# Fitting a minibinder to a MerR-type helix-turn-helix protein

The surface that this binder covered was built from short helices and adjoining loops, with several arginines set around a few nonpolar side chains. It belonged to an HTH merR-type domain-containing protein from Arenimonas.

Target sequence: MNIGKVSKLTGLSARMIRHYEAQGILHSPRRRESGHRDYGAEEIRTLRFIRNARDLGFRIADIGRLIELSRLGPCGSTAIEALVAERLRELRRQEDEIQANRRRLEHLLQMPPPATPGCALVGLLAGELVPA

The starting design, an 89-residue minibinder, met this surface mainly through its first helix.

Starting sequence: NEDLAEEFQMQTLMALDGADDYVEERGVRDRRFYREHRRKVRRLERRAARFRADVKNNGGIVSRRHLRQIRDIARDTRRLARDVRRALQ

Here is the predicted structure of the unmutated complex.
Amino acid sequence: MNIGKVSKLTGLSARMIRHYEAQGILHSPRRRESGHRDYGAEEIRTLRFIRNARDLGFRIADIGRLIELSRLGPCGSTAIEALVAERLRELRRQEDEIQANRRRLEHLLQMPPPATPGCALVGLLAGELVPA
Amino acid sequence: NEDLAEEFQMQTLMALDGADDYVEERGVRDRRFYREHRRKVRRLERRAARFRADVKNNGGIVSRRHLRQIRDIARDTRRLARDVRRALQ
Repeated sequence: MNIGKVSKLTGLSARMIRHYEAQGILHSPRRRESGHRDYGAEEIRTLRFIRNARDLGFRIADIGRLIELSRLGPCGSTAIEALVAERLRELRRQEDEIQANRRRLEHLLQMPPPATPGCALVGLLAGELVPA
Repeated sequence: NEDLAEEFQMQTLMALDGADDYVEERGVRDRRFYREHRRKVRRLERRAARFRADVKNNGGIVSRRHLRQIRDIARDTRRLARDVRRALQ
């Protein structure tokens, strides 16, 4: 399968597929008699794995580690779980930050109309008011 | 910091993909425009690759000079994308 077909199938640009090969994350595919790269099932599986991991927010360095560990079979499963747990903790921290910001804005909207000149929102954003 | 440099290079490459997609969607037939566009893209690819290599050679440490390189590459990449959109509106 040529790179153009693989690009459409995986949703990764040809530039990105070649980048993953250069990084060593994707094993260099066999060459056809024409000299063009010939992508097989293993390469397509790897590229789909890379795409899915990127969609989950894994960084490229961590994706490389995940691929290496997956080749170890059951021996690599504990290390894989650790990387997934770290990503999950990062997601939870992001969720907590979003919730905190939501609560701050909800509190601002529930404040009584300001008795002082100027908008309470401007004061909060400038750090002049501390919501209770 | 070496992971940050790898991520920045990848983000630069993705932005260059977007610019290329825009040019292809418009069906540009002007050979001079096409060659100039590809030359600019290739230059930014090389700059991003050299930046990542420079950080690796600096023990993975991002210096003030490297931060200026990030700023300049990002600015020039955004400019390329903007210029393509304006030229092909």

All structures, and all judgments of whether a change helped or hurt binding, were computed rather than measured. Each trial made one or more swaps in the reference, meaning the best design so far.

## Trial 1: D17→Q

The D17→Q variant was predicted to engage the target less strongly than the reference did. The binder's D17 had formed a hydrogen bond with target S13 and a salt bridge with target R15. Glutamine is longer and uncharged, and either difference could explain why the variant could not be placed reliably.

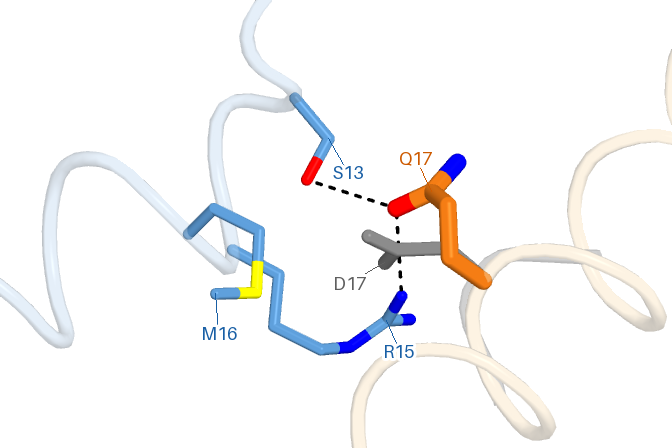
D17→Q beside target S13, R15 and M16, with the old side chain gray, the new one orange and target residues blue. Only one of the repeated predictions is pictured each time, with dashes for its possible hydrogen bonds; some don't hold up in repeat predictions, and the text doesn't count them.

## Trial 2: L13→K

With L13→K, the design was modelled as a looser binder. The leucine, in helix 1, had rested against target R15, M16 and H19. No trustworthy complex emerged with lysine, which probably fitted this patch poorly and brought a positive charge close to R15.

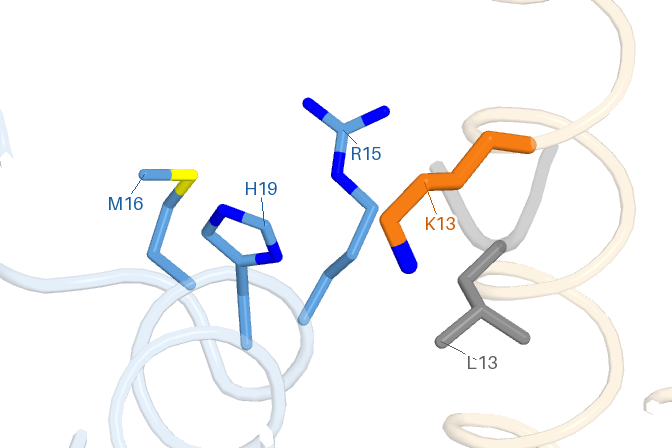
L13→K with target R15, M16 and H19.

## Trial 3: E45→R

Taking on E45→R was expected to impair engagement. From the binder's second helix, E45 had lain against target R15 and paired with its charge. Arginine presumably turned that attraction into repulsion, and the binding geometry became uncertain.

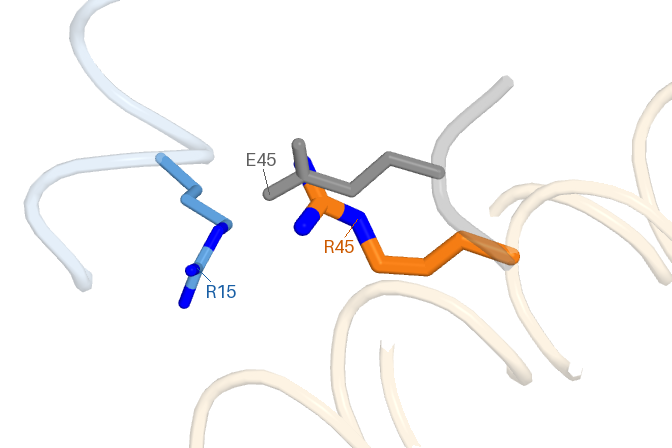
E45→R next to target R15.

## Trial 4: L13→A

The L13→A variant was predicted to bind less tightly, and it had no well-defined position on the target. Alanine adds no charge, so this result suggested that leucine's nonpolar bulk against target R15, M16 and H19 mattered in itself.

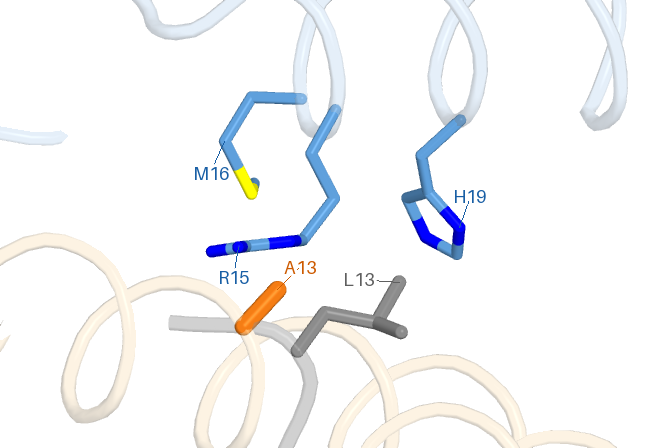
L13→A with target R15, M16 and H19.

## Trial 5: E7→A

The modelling suggested that E7→A hindered recognition. In helix 1, E7 had formed a salt bridge with target R54. Alanine removed both reach and polar atoms, so the unreliable complex that resulted could not be blamed on charge alone.

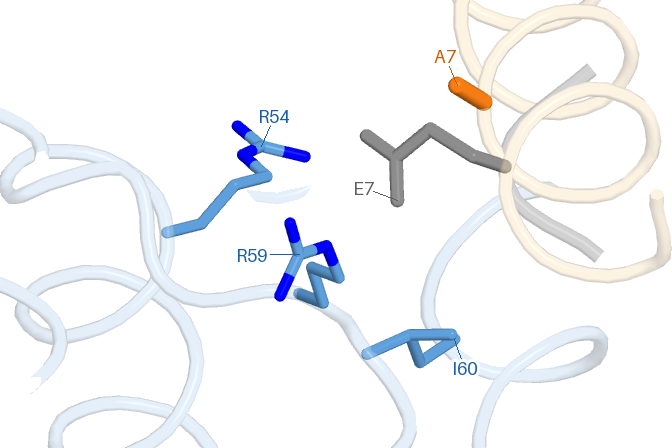
E7→A near target R54, R59 and I60.

## Trial 6: E6→A

Relative to the reference, E6→A seemed in the prediction to favor complex formation. The binder's E6 had only grazed target I60 and A61, and alanine kept a light touch on I60. These contacts did not explain the gain, although alanine generally suits a helix and is easier than a charge to place beside nonpolar groups.

The variant became the reference. In its model, binder D3 lay against target A61 and paired with R65, while binder E7 also reached target R59 and I60.

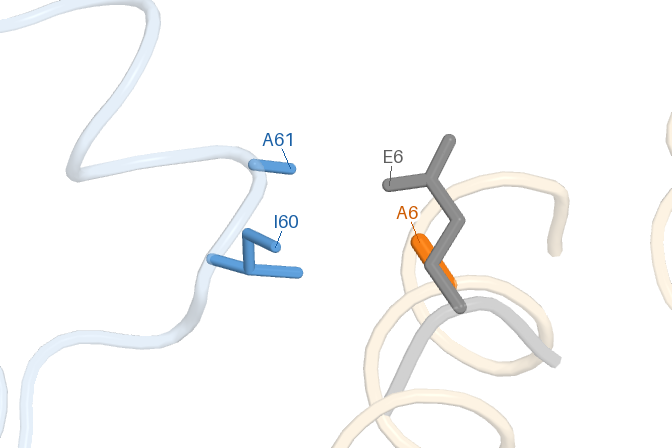
E6→A beside target I60 and A61.

## Trial 7: L16→V

The L16→V variant was computed to engage the target about as strongly as the reference did. Leucine and valine alike only brushed target R15, consistent with a position at the margin of the interface. The swap was not kept.

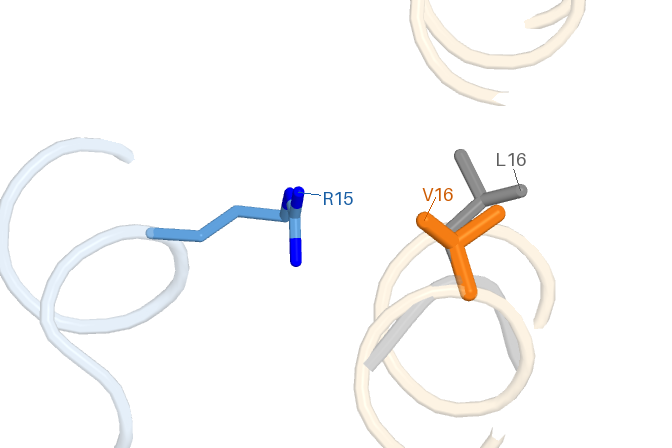
L16→V near target R15.

## Trial 8: A6→D + M10→F

A6→D + M10→F gave a binder predicted to be about as tight as the reference. In helix 1, phenylalanine retained methionine's contacts with target M16, R54 and I60 and added Y20. Aspartate, like alanine, just grazed I60, while binder D3 lost its packing against target A61. A gain and a loss may have cancelled, but the swaps were not tested apart. Neither was kept.

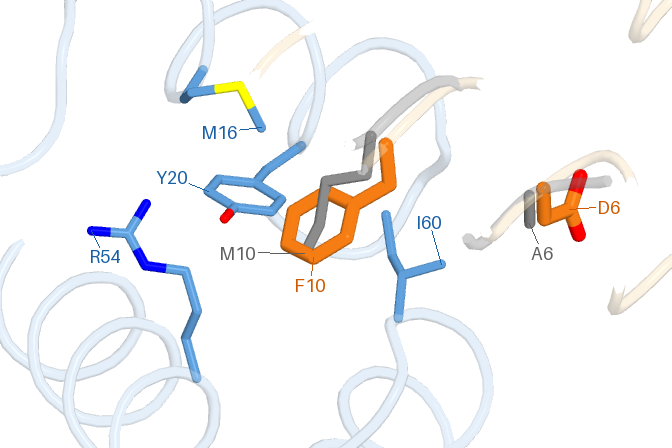
A6→D + M10→F with target M16, Y20, R54 and I60.

## Trial 9: E7→L

With E7→L, engagement was expected to be severely impaired, and no dependable complex was found. Besides its salt bridge to target R54, E7 had lain along R59 and hydrogen-bonded to the backbone of I60. Leucine offers bulk but no side-chain hydrogen bonds. Together with the alanine result, this pointed to a need for a polar tip.

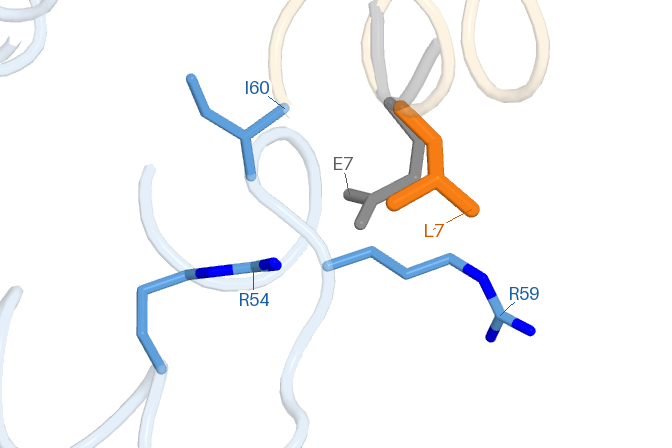
E7→L, laid onto the earlier design's pose, with target R54, R59 and I60.

## Trial 10: D3→M

The D3→M variant was predicted to bind less tightly than the reference. Near the start of helix 1, D3 had touched target A61 and formed a salt bridge with R65. Methionine cannot pair with arginine, which may be why the binder's placement became doubtful.

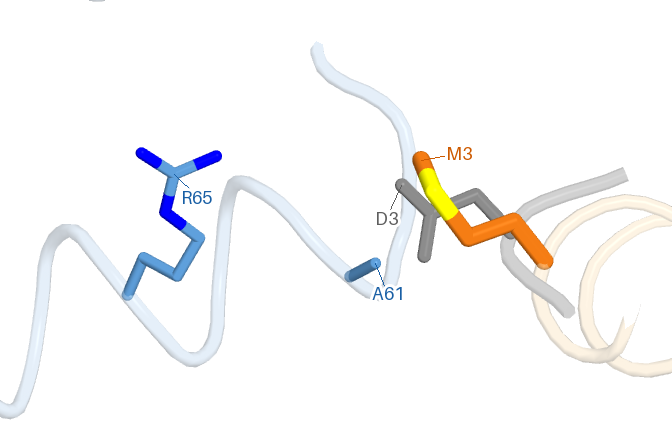
D3→M beside target A61 and R65.

## Trial 11: D20→Q

The calculations suggested that D20→Q greatly hindered recognition, leaving no convincing arrangement of the two chains. The binder's D20 had joined D17 and E45 in pairing with target R15. Its neutral replacement suggested that the remaining two acids were not enough.

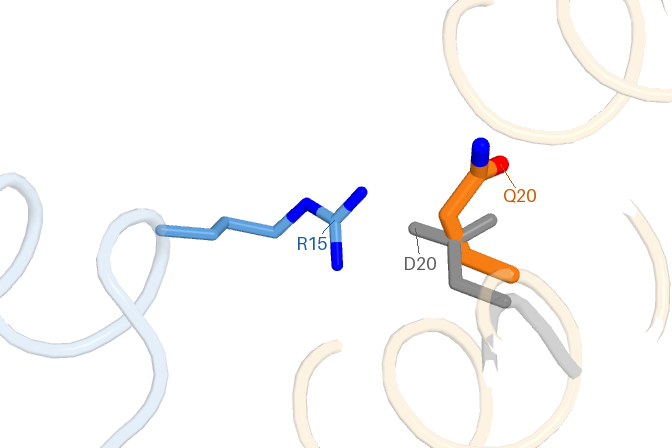
D20→Q next to target R15.

## Trial 12: D17→E

In the prediction, D17→E strongly disfavored complex formation, and the orientation of the binder was unresolved. Glutamate preserves the charge but adds one methylene group. Since glutamine had also fared worse, aspartate's short reach was probably what let it meet target S13 and R15 together.

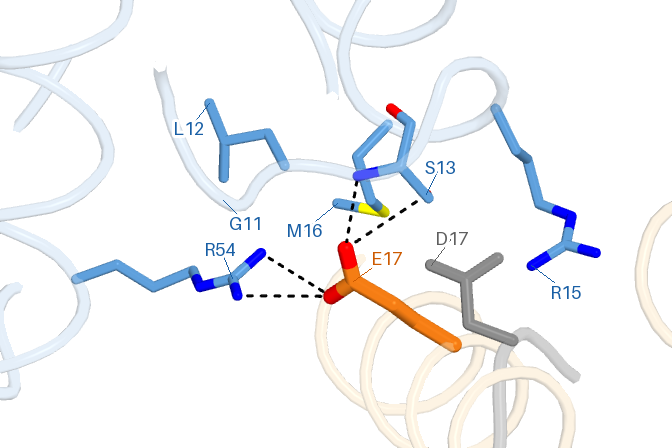
D17→E among target G11, L12, S13, R15, M16 and R54.

## Trial 13: D3→I

The D3→I variant was predicted to engage the target far less strongly, with no reliable docking geometry. Like methionine, isoleucine gave up the salt bridge to target R65. Nonpolar contact with target A61 was apparently no substitute, and isoleucine's rigid branching may have added to the cost.

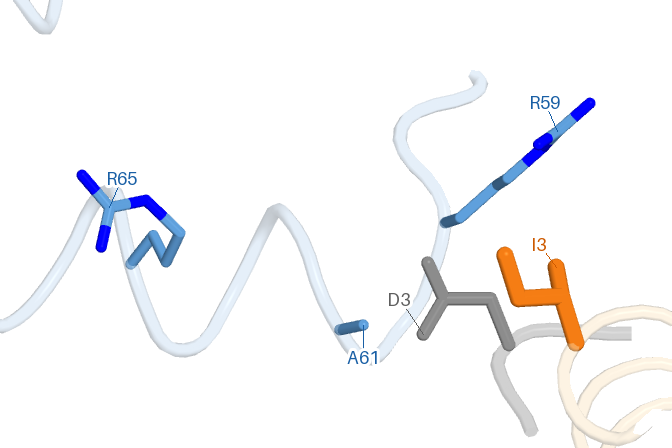
D3→I near target R59, A61 and R65.

## Trial 14: L13→P

L13→P produced a much looser binder in the model, one that could not be positioned with confidence. Proline removed the leucine that covered target R15, M16 and H19. It also lacks a backbone NH, so it probably distorted the binder's main contact helix.

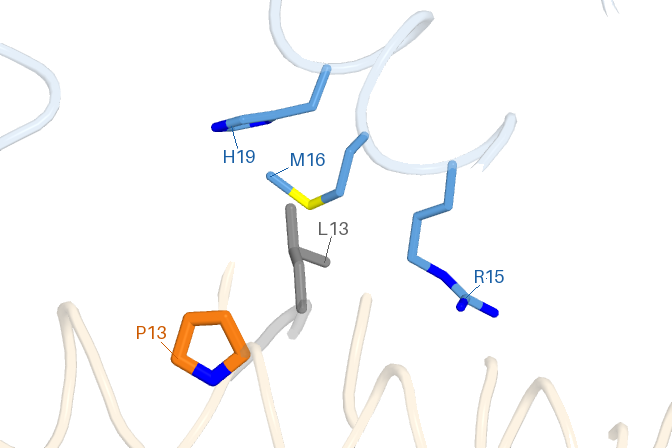
L13→P, laid onto the earlier design's pose, with target R15, M16 and H19.

## Trial 15: E7→Q + R52→H

Taking on E7→Q + R52→H was expected to enhance engagement. Glutamine lost the salt bridge to target R54 but kept the contact with R59 and the hydrogen bond to the I60 backbone. In helix 2, R52 had hydrogen-bonded to target Q23, which histidine only skimmed.

The contacts did not explain the gain, and neither swap could be credited alone. Still, the R54 salt bridge was dispensable in this combination, suggesting that alanine and leucine at position 7 had chiefly lacked the backbone hydrogen bond. Both swaps entered the reference.

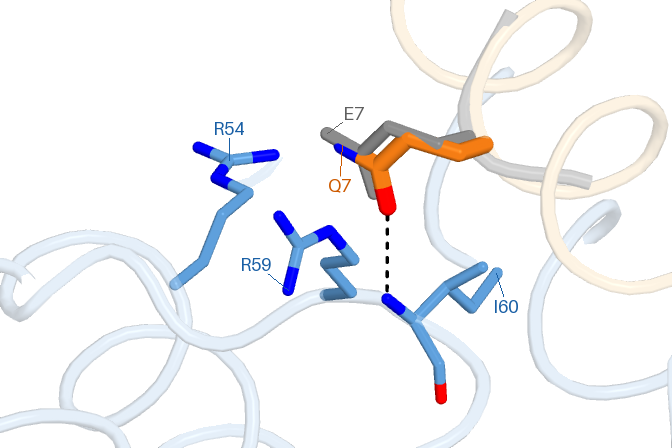
E7→Q with target R54, R59 and I60.

## Trial 16: L16→I + D17→T

The L16→I + D17→T variant was predicted to bind far less tightly, and its complex was poorly defined. The binder's L16 had scarcely met target R15, whereas D17 had bonded to both S13 and R15. Earlier trials made the loss of aspartate the likelier cause, though two adjacent β-branched residues could also have strained the helix.

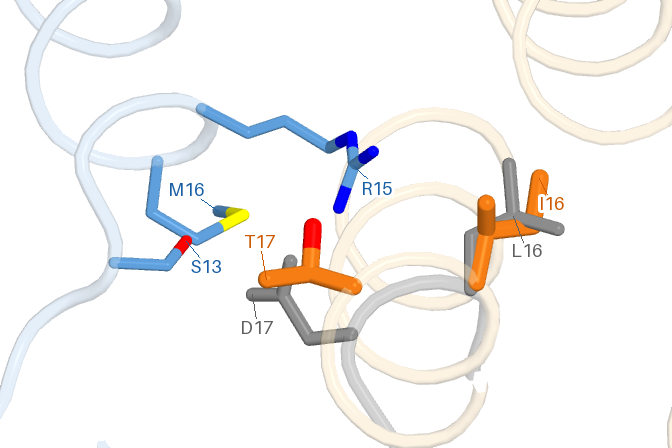
L16→I + D17→T, laid onto the earlier design's pose, with target S13, R15 and M16.

## Trial 17: Q9→W + V41→W

The modelling suggested that Q9→W + V41→W sharply hindered recognition and yielded no credible complex. In helix 1, Q9 had rested on target H19, while in helix 2, V41 had made only glancing contact with target R15. Either tryptophan may have crowded the interface, but their effects could not be separated.

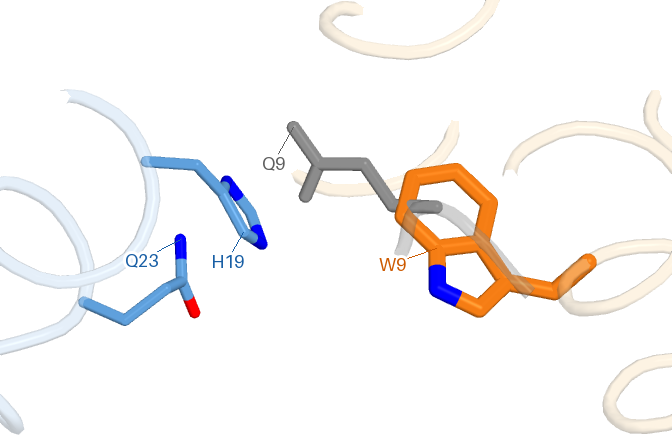
Q9→W, laid onto the earlier design's pose, with target H19 and Q23.

## Trial 18: M10→Y

Relative to the reference, M10→Y was predicted to favor complex formation by a large margin. In this reference, methionine had lain against target R54 and I60. Tyrosine kept both contacts, reached M16 and Y20, and formed a hydrogen bond with Y20. Phenylalanine had touched the same four residues without a net gain, so the hydroxyl plausibly made the difference, although phenylalanine had been tested alongside A6→D in an earlier reference. The swap was kept.

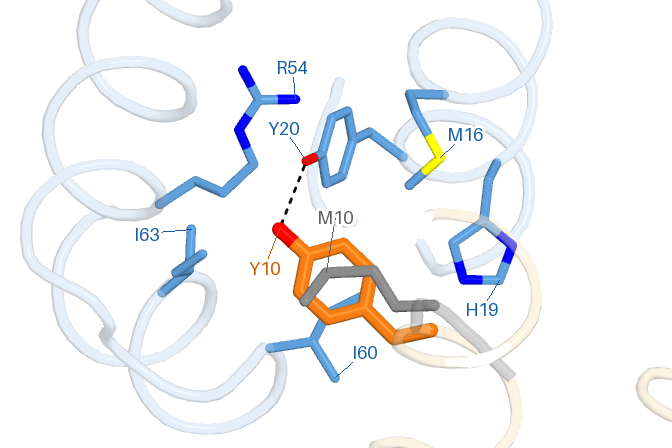
M10→Y among target M16, H19, Y20, R54, I60 and I63.

## The final design

The best design overall carried E6→A + E7→Q + M10→Y + R52→H. Its interface was modelled with confidence, and its predicted binding was far better than that of the starting design.

Final sequence: NEDLAAQFQYQTLMALDGADDYVEERGVRDRRFYREHRRKVRRLERRAARFHADVKNNGGIVSRRHLRQIRDIARDTRRLARDVRRALQ

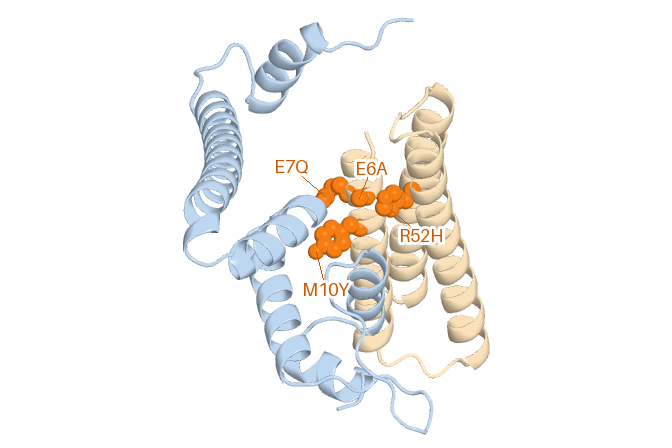
The final complex, with the target pale blue, the binder pale orange and side chains that differ from the start as orange spheres.

## What this target wants from a binder

The predictions favored a nonpolar core on helix 1, flanked by well-placed polar groups. At binder position 10 they favored tyrosine, whose ring lay among target M16, Y20, R54 and I60 and which could hydrogen-bond to Y20. Position 13 preferred leucine against target R15, M16 and H19. Binder M14, never varied, lay against target M16 and R54, and binder Q9 rested on H19.

Around that core, the models favored three acids at target R15, namely binder D17, D20 and E45, with the short aspartate at 17 also reaching S13. Binder D3 supplied a further acid for target R65. Position 7 suited a polar side chain able to bond to the target's I60 backbone, apparently with or without a charge, and alanine was preferred to glutamate at position 6.

The predictions argued against neutralizing or reversing the acids that faced R15 and R65, lengthening D17, or making position 7 nonpolar. They also disfavored a small, charged or helix-breaking residue at 13, and tryptophans at 9 and 41 together.